Antibody swaps against a KTSC domain-containing protein

The target was a KTSC domain-containing protein from Pseudomonadota, possibly one domain of a longer chain. Its site combined a few strands, part of a helix and nearby loops, including the C-terminal tail. The binder was an antibody Fv. Every complex structure here was predicted, and every binding effect was judged by computation, not measured.

Target sequence: MNTETKERPVIAMDKVESSQIAAIGHHPETNTLAIQFAARSGTGSIYHYSNFTAEDFAAFKGAESIGSHFGKVIKPNPEKYPFVKVWPALPEAV

Starting antibody: VH: EVQLVESGGGLVQPGGSLRLSCAASGFEVEDAFIHWVRQSPGKGLEWVARIHLELDIIRYADSVKGRFTISADTSKNTAYLQMNSLRAEDTAIYYCSRSSGERPLIFAYWGQGTLVTVSS VL: DIQMTQSPILLSASVGDRVTITCRASQDISNSLAWYQQRTNGSPRLLIYSASNLQSGVPSRFSGSRSGTDFTLTISSLQPEDIADYYCQQYGSVPYTFGAGTKVEIK

Predicted starting complex, target first:
Amino acid sequence: MNTETKERPVIAMDKVESSQIAAIGHHPETNTLAIQFAARSGTGSIYHYSNFTAEDFAAFKGAESIGSHFGKVIKPNPEKYPFVKVWPALPEAV
Amino acid sequence: EVQLVESGGGLVQPGGSLRLSCAASGFEVEDAFIHWVRQSPGKGLEWVARIHLELDIIRYADSVKGRFTISADTSKNTAYLQMNSLRAEDTAIYYCSRSSGERPLIFAYWGQGTLVTVSS
Amino acid sequence: DIQMTQSPILLSASVGDRVTITCRASQDISNSLAWYQQRTNGSPRLLIYSASNLQSGVPSRFSGSRSGTDFTLTISSLQPEDIADYYCQQYGSVPYTFGAGTKVEIK
């Protein structure tokens, strides 16, 4: 069976203080982290990370450095926190 | 349509170097995980390396770490595998593969492969 | 490293037969298991992901299932174009690892 899924939920994001990350948000019903990355101009890319519990989000949001926490805890572990680029969306074969 | 085309394989002596290319079309190379996977009679299918250029995520199999470098060039929409200090056990068909947009770690799209032969 | 033990190595069957290929992971990988088909002189082709989900464009005679660390690929009615090598692959942790493969042939 191919992956027919409902449209992805819009996740509200709050701006954060980081040179790398512009905003973060969390959708607890689906354990989904949203990150918008900083861009030189315009709107940065948005990624959704799976398996990201409310406890994980509290630790991330409360970290001394959002950028450092992402780089040490989240970024190195795509098997634990699988992610998709939701904006701009990645093309699939027809 | 999403396509991947490998090139750059050939015959090389042990200790030599070779650079493989993976030309991508139908998507931007920086937006997805690109993997190199090789296949040989002795070891079967073996994952070699991955890159997600936009997020700067790179990982290598232990057997190639320090000898191989994965990279990508957005202006050419191409990923590369620089292979140095080649050994006989590196002889294989090398494939590049792109993940699914919903499952970034599966090998959803494959190129046709390029043969690397390391022999005296 | 997670070892993937695949069996049988060689499977001979008649057209129309139900065939099964099994793969055992050396530790829990949840549903992070894919199955690939590779025809002679061809590239691997994704058949099944997440243990049981059929990839788009793959015939419905292919299915996958999981029981703990044991995974099964089933072809409900073998066709001549199904002559190929079949591989399982775990993607639950690096390094990603493959089974040794199963050659399927028509007897």
């Amino acid at each position: 069976m191919n992956t027919e899924t409902k449209e992805r939920p819009v996740i509200a994001m709050d701006k954060v203080e980081s040179s790398q990350i512009a905003a973060i948000g969390h959708h607890p019903e689906t354990n989904t982290l949203a990150i918008q990355f900083a861009a030189r101009s315009g709107t940065g890319s948005i990624y959704h990370y799976s398996n990201f519990t409310a406890e994980d989000f509290a630790a991330f949001k409360g970290a001394e450095s959002i950028g450092s926490h992402f780089g040490k805890v989240i970024k190195p572990n795509p098997e634990k926190y699988p992610f998709v680029k939701v904006w701009p969306a990645l093309p699939e074969a027809v | 349509e999403v396509q991947l085309v490998e090139s750059g394989g050939g015959l090389v002596q042990p200790g030599g170097s070779l650079r493989l290319s993976c030309a991508a079309s139908g998507f931007e190379v920086e937006d997805a995980f690109i993997h190199w996977v090789r296949q040989s009679p002795g070891k079967g299918l073996e994952w070699v390396a991955r890159i997600h250029l936009e997020l700067d995520i790179i990982r290598y199999a232990d057997s190639v770490k320090g000898r191989f470098t994965i990279s990508a060039d957005t202006s050419k929409n191409t990923a590369y595998l620089q292979m140095n200090s080649l050994r006989a056990e590196d002889t294989a068909i090398y494939y590049c593969s792109r993940s699914s947009g919903e499952r970034p770690l599966i090998f959803a799209y494959w190129g046709q492969g390029t043969l690397v032969t390391v022999s005296s | 490293d997670i070892q993937m033990t695949q069996s049988p190595i060689l499977l001979s069957a008649s057209v129309g037969d139900r065939v099964t290929i099994t793969c055992r992971a050396s530790q829990d990988i949840s549903n992070s298991l894919a199955w690939y088909q590779q025809r002679t002189n061809g590239s691997p082709r994704l058949l099944i992901y997440s243990a049981s989900n059929l990839q788009s464009g793959v015939p419905s005679r292919f299915s996958g299932s999981r029981s703990g660390t044991d995974f099964t690929l089933t072809i409900s009615s073998l066709q001549p174009e199904d002559i190929a090598d079949y591989y399982c692959q775990q993607y639950g942790s690096v390094p990603y690892t493959f089974g040794a493969g199963t050659k399927v042939e028509i007897k």

Numbering ran sequentially along each chain and followed no antibody scheme. Antibody residues carry VH or VL, and the others belong to the target. Each mutant was made from, and compared with, the best design so far, called the incumbent.

The first mutant paired VH F27I with VH Y109K. VH F27 had rested against L90 and P91 in the tail, and VH Y109 had hydrogen-bonded to E92 and the A93 backbone. All told, the variant was predicted to bind about as well as the starting design, which stayed. The isoleucine lost touch with the target and the lysine only grazed the target's V94, suggesting that those tail contacts were dispensable.

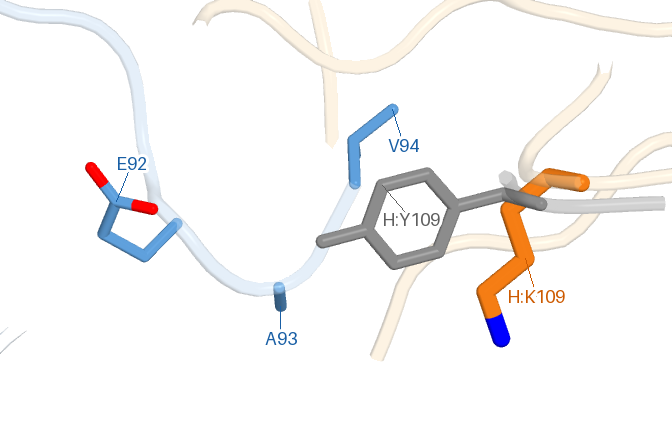
VH Y109K near E92, A93 and V94, with the old side chain in gray, the new one in orange and target residues in blue. The close-ups each come from a single predicted structure, whose polar contacts are dashed; the discussion ignores those that don't recur across predictions.

Next came VH D56E, VH L105K, VH Y109D and VL N53L. VH L105, in CDR-H3, had lain against P78 and E79, VH Y109 had held the tail, VH D56 had brushed K75, and VL N53 had no regular partner. When these were introduced, the predicted complex was far weaker, and no reliable placement of the antibody emerged. Putting a charge against the P78 ring may have hurt, though no swap was isolated.

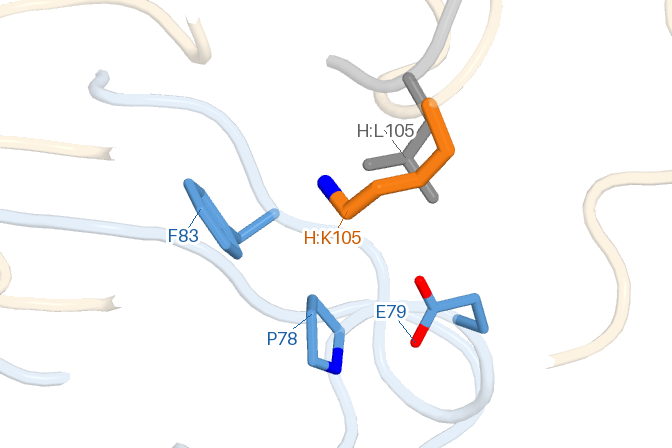
VH L105K with target P78, E79 and F83.

VH H52Y and VH E102D followed. VH H52, in CDR-H2, had sat against Y47 and F83, while VH E102 had formed a salt bridge with R8. Against the incumbent, the pair likely won on binding and was carried forward. The tyrosine kept the aromatic contacts and added a hydrogen bond to Y47, and the shorter aspartate settled against V84. A larger ring with a polar tip plausibly suited this patch, but either swap could have supplied the gain.

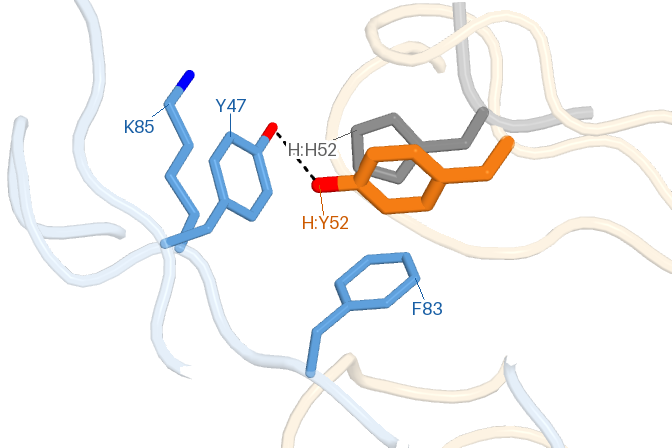
VH H52Y with target Y47, F83 and K85.

Another mutant combined VH R50K, Y52I, L55I and L105I. VH R50 had touched P78 and paired with E79, VH Y52 had engaged Y47 and F83, VH L55 had nestled among F37, Y47 and F83, and VH L105 had covered P78 and E79. Once these were introduced, the antibody became a far weaker binder in the prediction, with no dependable pose. The swaps mostly conserved charge or hydrophobicity, so shape probably mattered: isoleucine branches near the backbone and fills space differently from leucine or a ring.

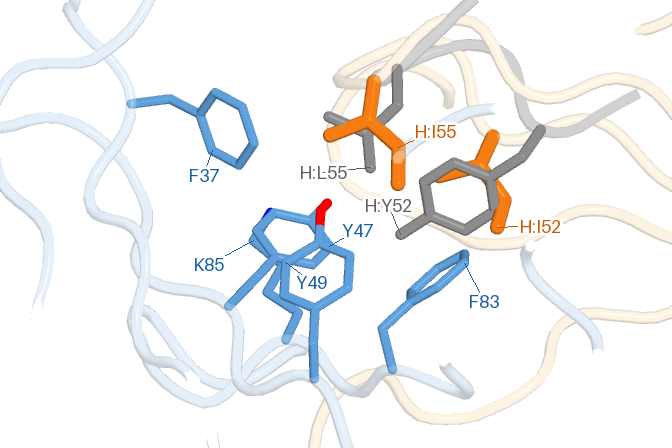
VH L55I and VH Y52I with target F37, Y47, Y49, F83 and K85.

VH F33A and R50T were then tried with VL G92L and Y96W. VH F33, in CDR-H1, had leaned on P78 and F83. VH R50 and VL Y96 had both bonded to E79, which VL G92 skimmed. With these in place, the modelled target was engaged far worse than by the incumbent. The pose moved, and only VL L92 among the new residues reached the target, faintly. Stripping both the cover over P78 and the partners of E79 was the likely cost.

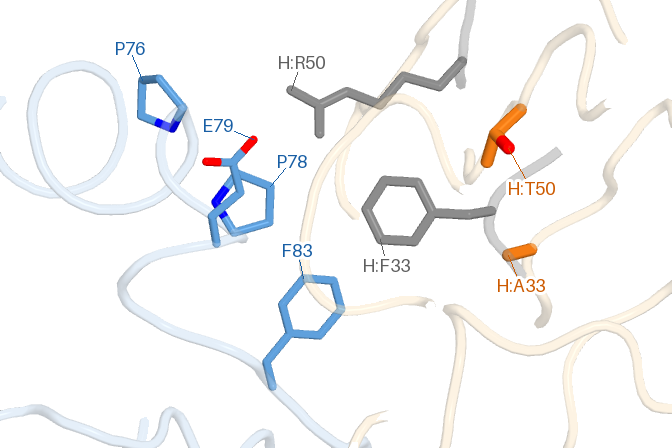
VH R50T and VH F33A with target P76, P78, E79 and F83.

VH E28D and VH R103N changed residues that had no consistent contact with the target. All told, the variant was expected to bind no differently, and it was set aside. Neither replacement found a partner, as would be expected of positions outside the interface.

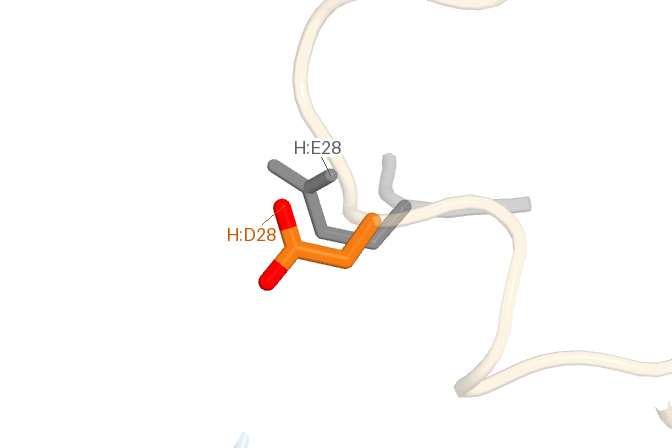
VH E28D, with no target residue close enough to draw.

The next mutant carried VH G101Y and VL N53T. VH G101, in CDR-H3, had only brushed V84, and VL N53 had stood clear of the target. When the pair was introduced, the computed complex was tighter, making this the incumbent. The tyrosine lay along L90, P91 and E92, with a backbone hydrogen bond to E92, and VH Y109 regained its bond to E92. VL T53 touched nothing, so a ring covering the tail's leucine and proline was the likelier explanation, though it was not tested alone.

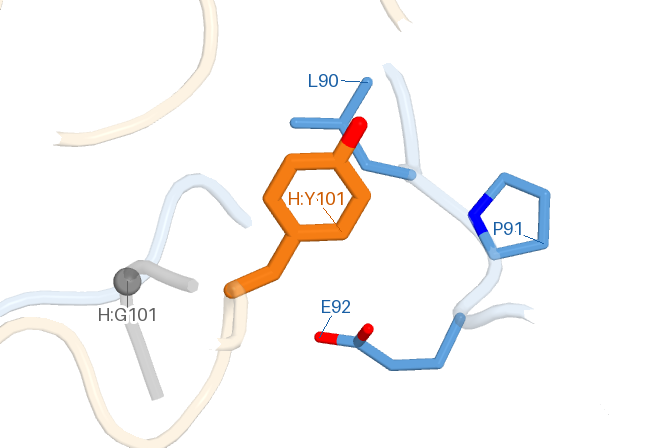
VH G101Y with target L90, P91 and E92, the old binder laid onto the new pose.

VH Y52N, L55I, I57L and S100Y came together. The old CDR-H2 residues had collectively covered F37, Y47, K75 and F83, while VH S100 had grazed E92. Against the incumbent, this mutant likely lost on binding by a wide margin, and its pose was too uncertain to read. As before, removing the VH Y52 ring and rebranching VH L55 may have spoiled the fit to the aromatic patch.

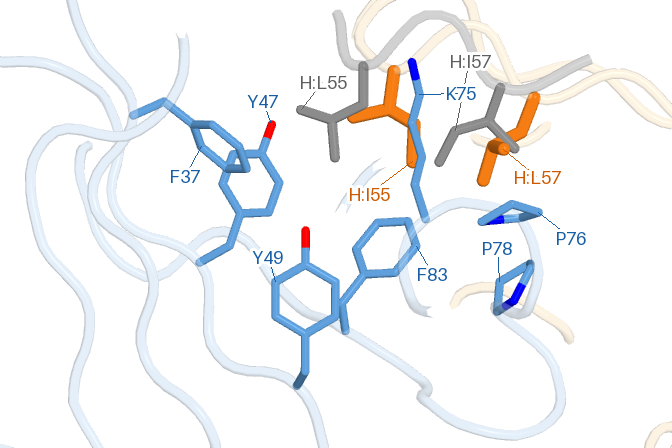
VH L55I and VH I57L with target F37, Y47, Y49, K75, P76, P78 and F83.

VH R103N returned alongside VL G92S. In this incumbent VH R103 had sat near the like charge of K6, and VL G92 had skimmed E79. Once these were introduced, the antibody was predicted to be neither a tighter nor a weaker binder, and the incumbent stood. The asparagine removed the charge clash and the serine still skimmed E79, while VH R98 and VH Y101 let go of E92. These effects may have cancelled, or all been minor.

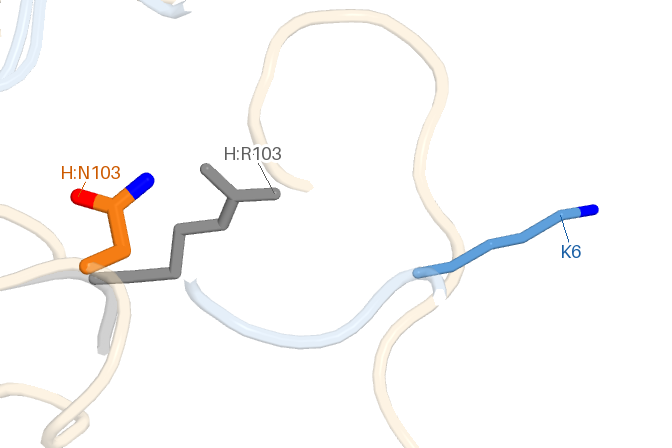
VH R103N with target K6.

VH R103N was also paired with VH I106L, which changed a CDR-H3 residue lacking any lasting target contact. With these in place, the target was engaged about as well as by the incumbent in the model, so neither was kept. Both new residues stayed off the target, and relieving the repulsion with K6 again appeared insufficient.

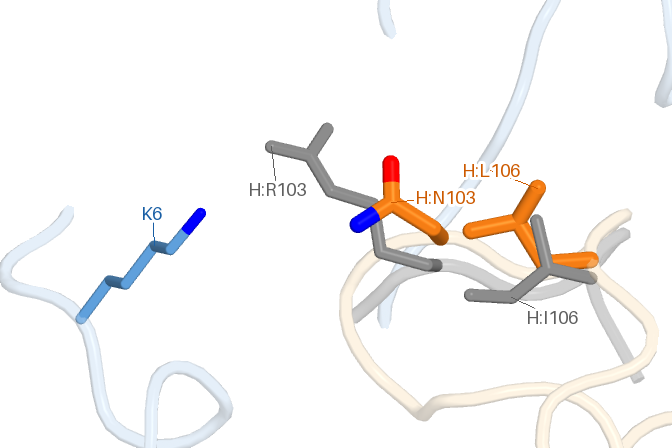
VH R103N and VH I106L with target K6.

A further mutant joined VH R103N and VL G92S to VH F107M and VL Y96W. VH F107 had not contacted the target, whereas VL Y96, in CDR-L3, had pressed against E79 and hydrogen-bonded to it. All told, the variant was predicted to bind more strongly, and all four swaps were carried forward. The tryptophan kept a hydrogen bond to E79, VH D56 gained a backbone bond to K75, and VH P104 closed on F83, although bonds to E92 lapsed. Since the first two swaps had tied on their own, the methionine or tryptophan probably contributed, perhaps by reseating the loops. The methionine itself made no target contact.

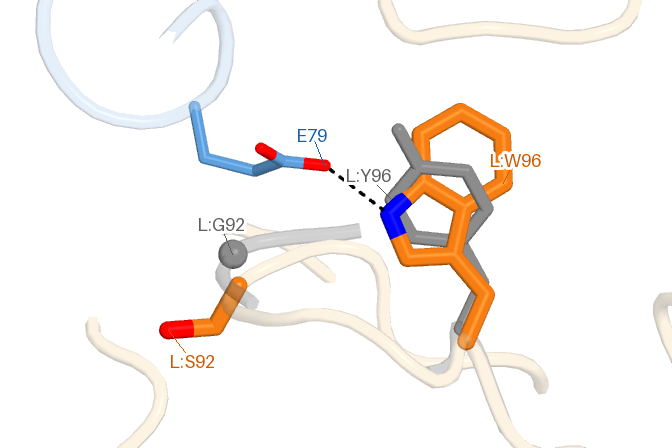
VL Y96W and VL G92S with target E79.

VH Y101L and VH L105Y came next. VH Y101 had covered L90 and P91, and VH L105 had lain against P78 and E79. When they were introduced, the modelled complex was much weaker. The leucine reached L90 and A93, and the tyrosine kept its predecessor's contacts while bonding to the P78 backbone. However, VH P104 left P82 and F83, and VH D102 lost a salt bridge it had by then formed with R8. The swaps seemed to have displaced the middle of CDR-H3.

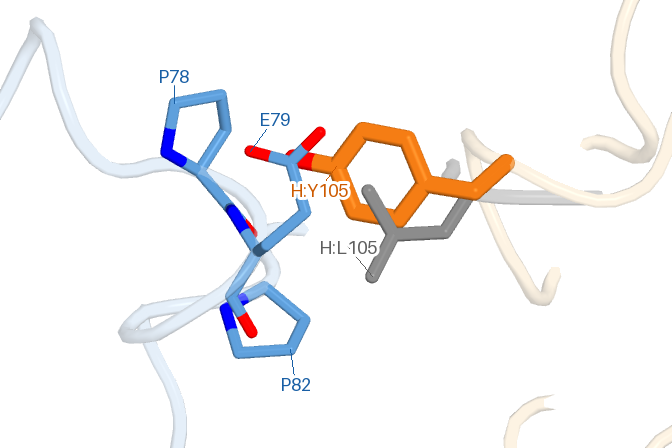
VH L105Y with target P78, E79 and P82.

VH P104A was tried with VL S92R. The proline had fitted against P82 and F83, and the serine had just reached E79. Against the incumbent, the pair likely lost on binding. The alanine retained F83 but not P82, and the arginine formed no salt bridge with E79. Proline's ring probably offered both contact surface and loop rigidity.

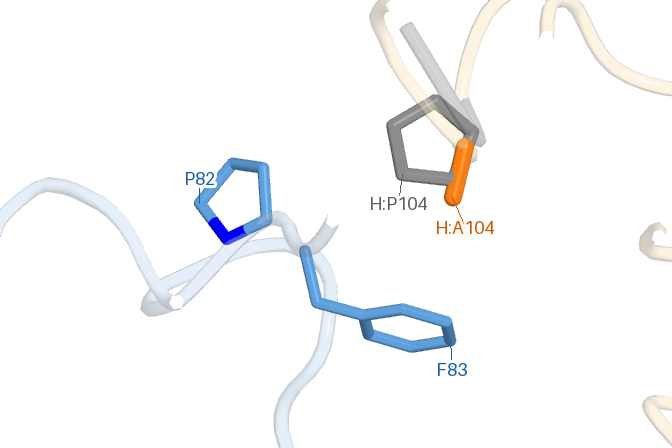
VH P104A with target P82 and F83.

The reversions VH Y52H and Y101G were combined with VL T53R and Y91L. VH Y52 had engaged Y47 and F83, VH Y101 had covered L90 and P91, VL Y91 had brushed E79, and VL T53 had no partner. Once these were introduced, the antibody was expected to be a much weaker binder. The histidine lacked the hydrogen bond to Y47, and the glycine offered only a backbone bond to E92, despite a salt bridge appearing between VH D56 and K75. This supported the value of the VH tyrosines, although the VL swaps may have shared the blame.

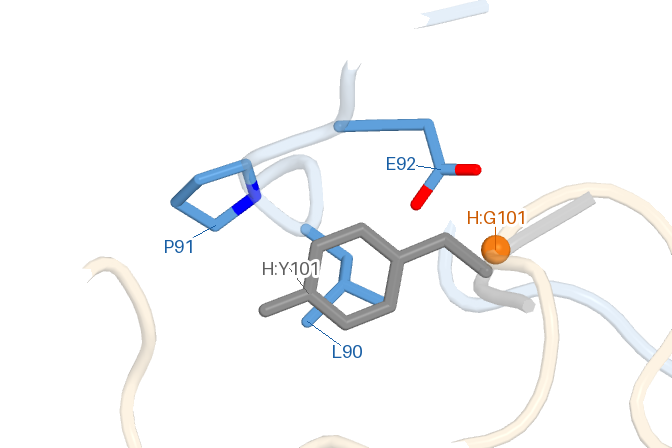
VH Y101G with target L90, P91 and E92.

VH F33M came with the reversion VL W96Y. The phenylalanine had spanned P78 and F83, and the tryptophan had bonded to E79. With these in place, predicted engagement of the target matched that of the incumbent, which stayed. The methionine kept F83, VH R50 took up contact with P78, and the tyrosine bonded to E79. A sizeable nonpolar side chain apparently sufficed at VH 33, at least in this pairing.

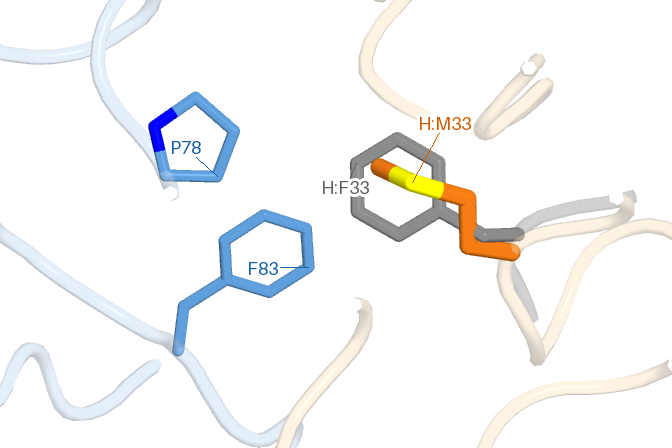
VH F33M with target P78 and F83.

VH E54D and VH L55F altered the tip of CDR-H2. The glutamate had hydrogen-bonded to S45 and Y47 and paired with K85, while the leucine had sat among F37, Y47 and F83. All told, the variant was predicted to bind far more weakly. The aspartate hardly reached Y47 or K85, and although the phenylalanine kept the aromatic contacts, the backbone bonds to K75 disappeared. The acid was probably too short, and the ring may have been too bulky.

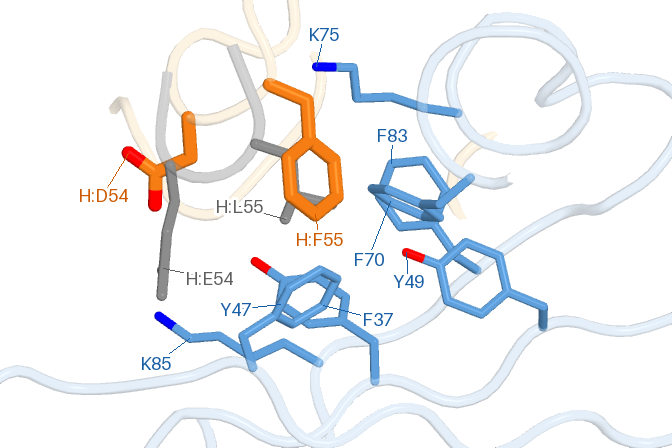
VH L55F and VH E54D with target F37, Y47, Y49, F70, K75, F83 and K85.

VH R50K and VH P104W replaced the salt-bridge partner of E79 and the proline against P82 and F83. When they were introduced, the computed complex was far weaker. The lysine preserved the salt bridge, but the tryptophan touched only F83, and new contacts from VH R59 to P76 did not compensate. Like alanine, tryptophan missed P82, pointing to proline's shape, though the lysine could also have hurt.

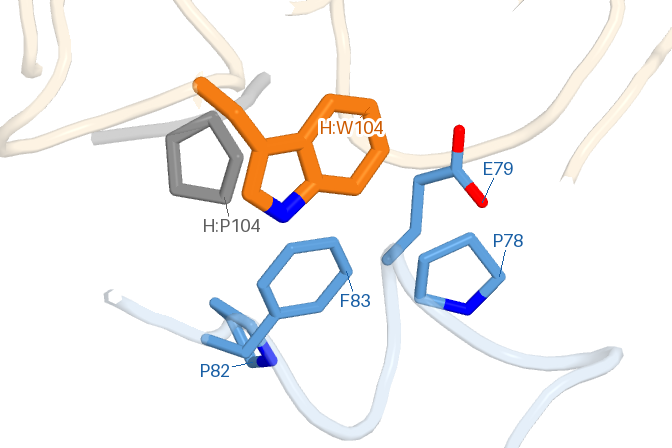
VH P104W with target P78, E79, P82 and F83.

VH F33G was paired with VL V94Y. VH F33 had leaned on P78 and F83, and VL V94 had grazed E79. Against the incumbent, the mutant likely lost heavily on binding. The tyrosine gained a hydrogen bond to E79, but the glycine touched nothing and the antibody shifted, pulling VH E54 from S45 and VH L55 from F37. As with alanine, emptying VH 33 probably removed a support for the whole pose.

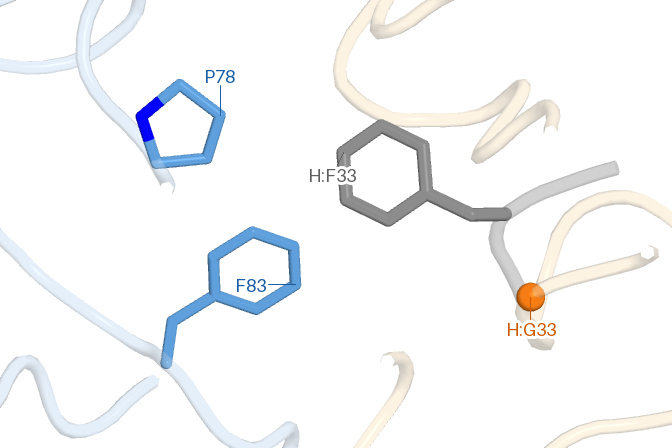
VH F33G with target P78 and F83.

The best design overall carried VH H52Y, G101Y, E102D, R103N and F107M, with VL N53T, G92S and Y96W. It was predicted to bind far better than the starting antibody, through a confidently modelled interface.

Final antibody: VH: EVQLVESGGGLVQPGGSLRLSCAASGFEVEDAFIHWVRQSPGKGLEWVARIYLELDIIRYADSVKGRFTISADTSKNTAYLQMNSLRAEDTAIYYCSRSSYDNPLIMAYWGQGTLVTVSS VL: DIQMTQSPILLSASVGDRVTITCRASQDISNSLAWYQQRTNGSPRLLIYSASTLQSGVPSRFSGSRSGTDFTLTISSLQPEDIADYYCQQYSSVPWTFGAGTKVEIK

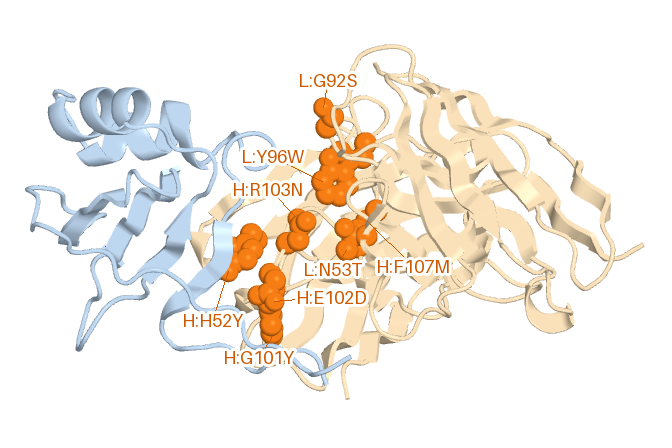
The final complex, with the target in pale blue, the binder in pale orange and side chains that differ from the start as orange spheres.

The predictions favored close cover of the target's F37, Y47 and F83, with tyrosine at VH 52, leucine at VH 55 and isoleucine at VH 57. The neighboring P78, P82 and F83 surface suited a large nonpolar residue at VH 33, proline at VH 104 and leucine at VH 105, while the tail's L90 and P91 suited tyrosine at VH 101. Around these, the favored design placed a long acid at VH 54 for S45, Y47 and K85, aspartates at VH 31 and VH 102 for K85 and R8, and arginine at VH 50 with an aromatic hydrogen-bond donor at VL 96 for E79.

The predictions disfavored mutants that emptied VH 33, shortened VH E54, or reshaped VH 52, 55, 104 or 105, even conservatively. Because swaps always came in groups, these preferences remained inferences. VH 27, 28, 103 and 106 appeared more forgiving, and an added hydrogen bond did not rescue a mutant whose central fit had slipped.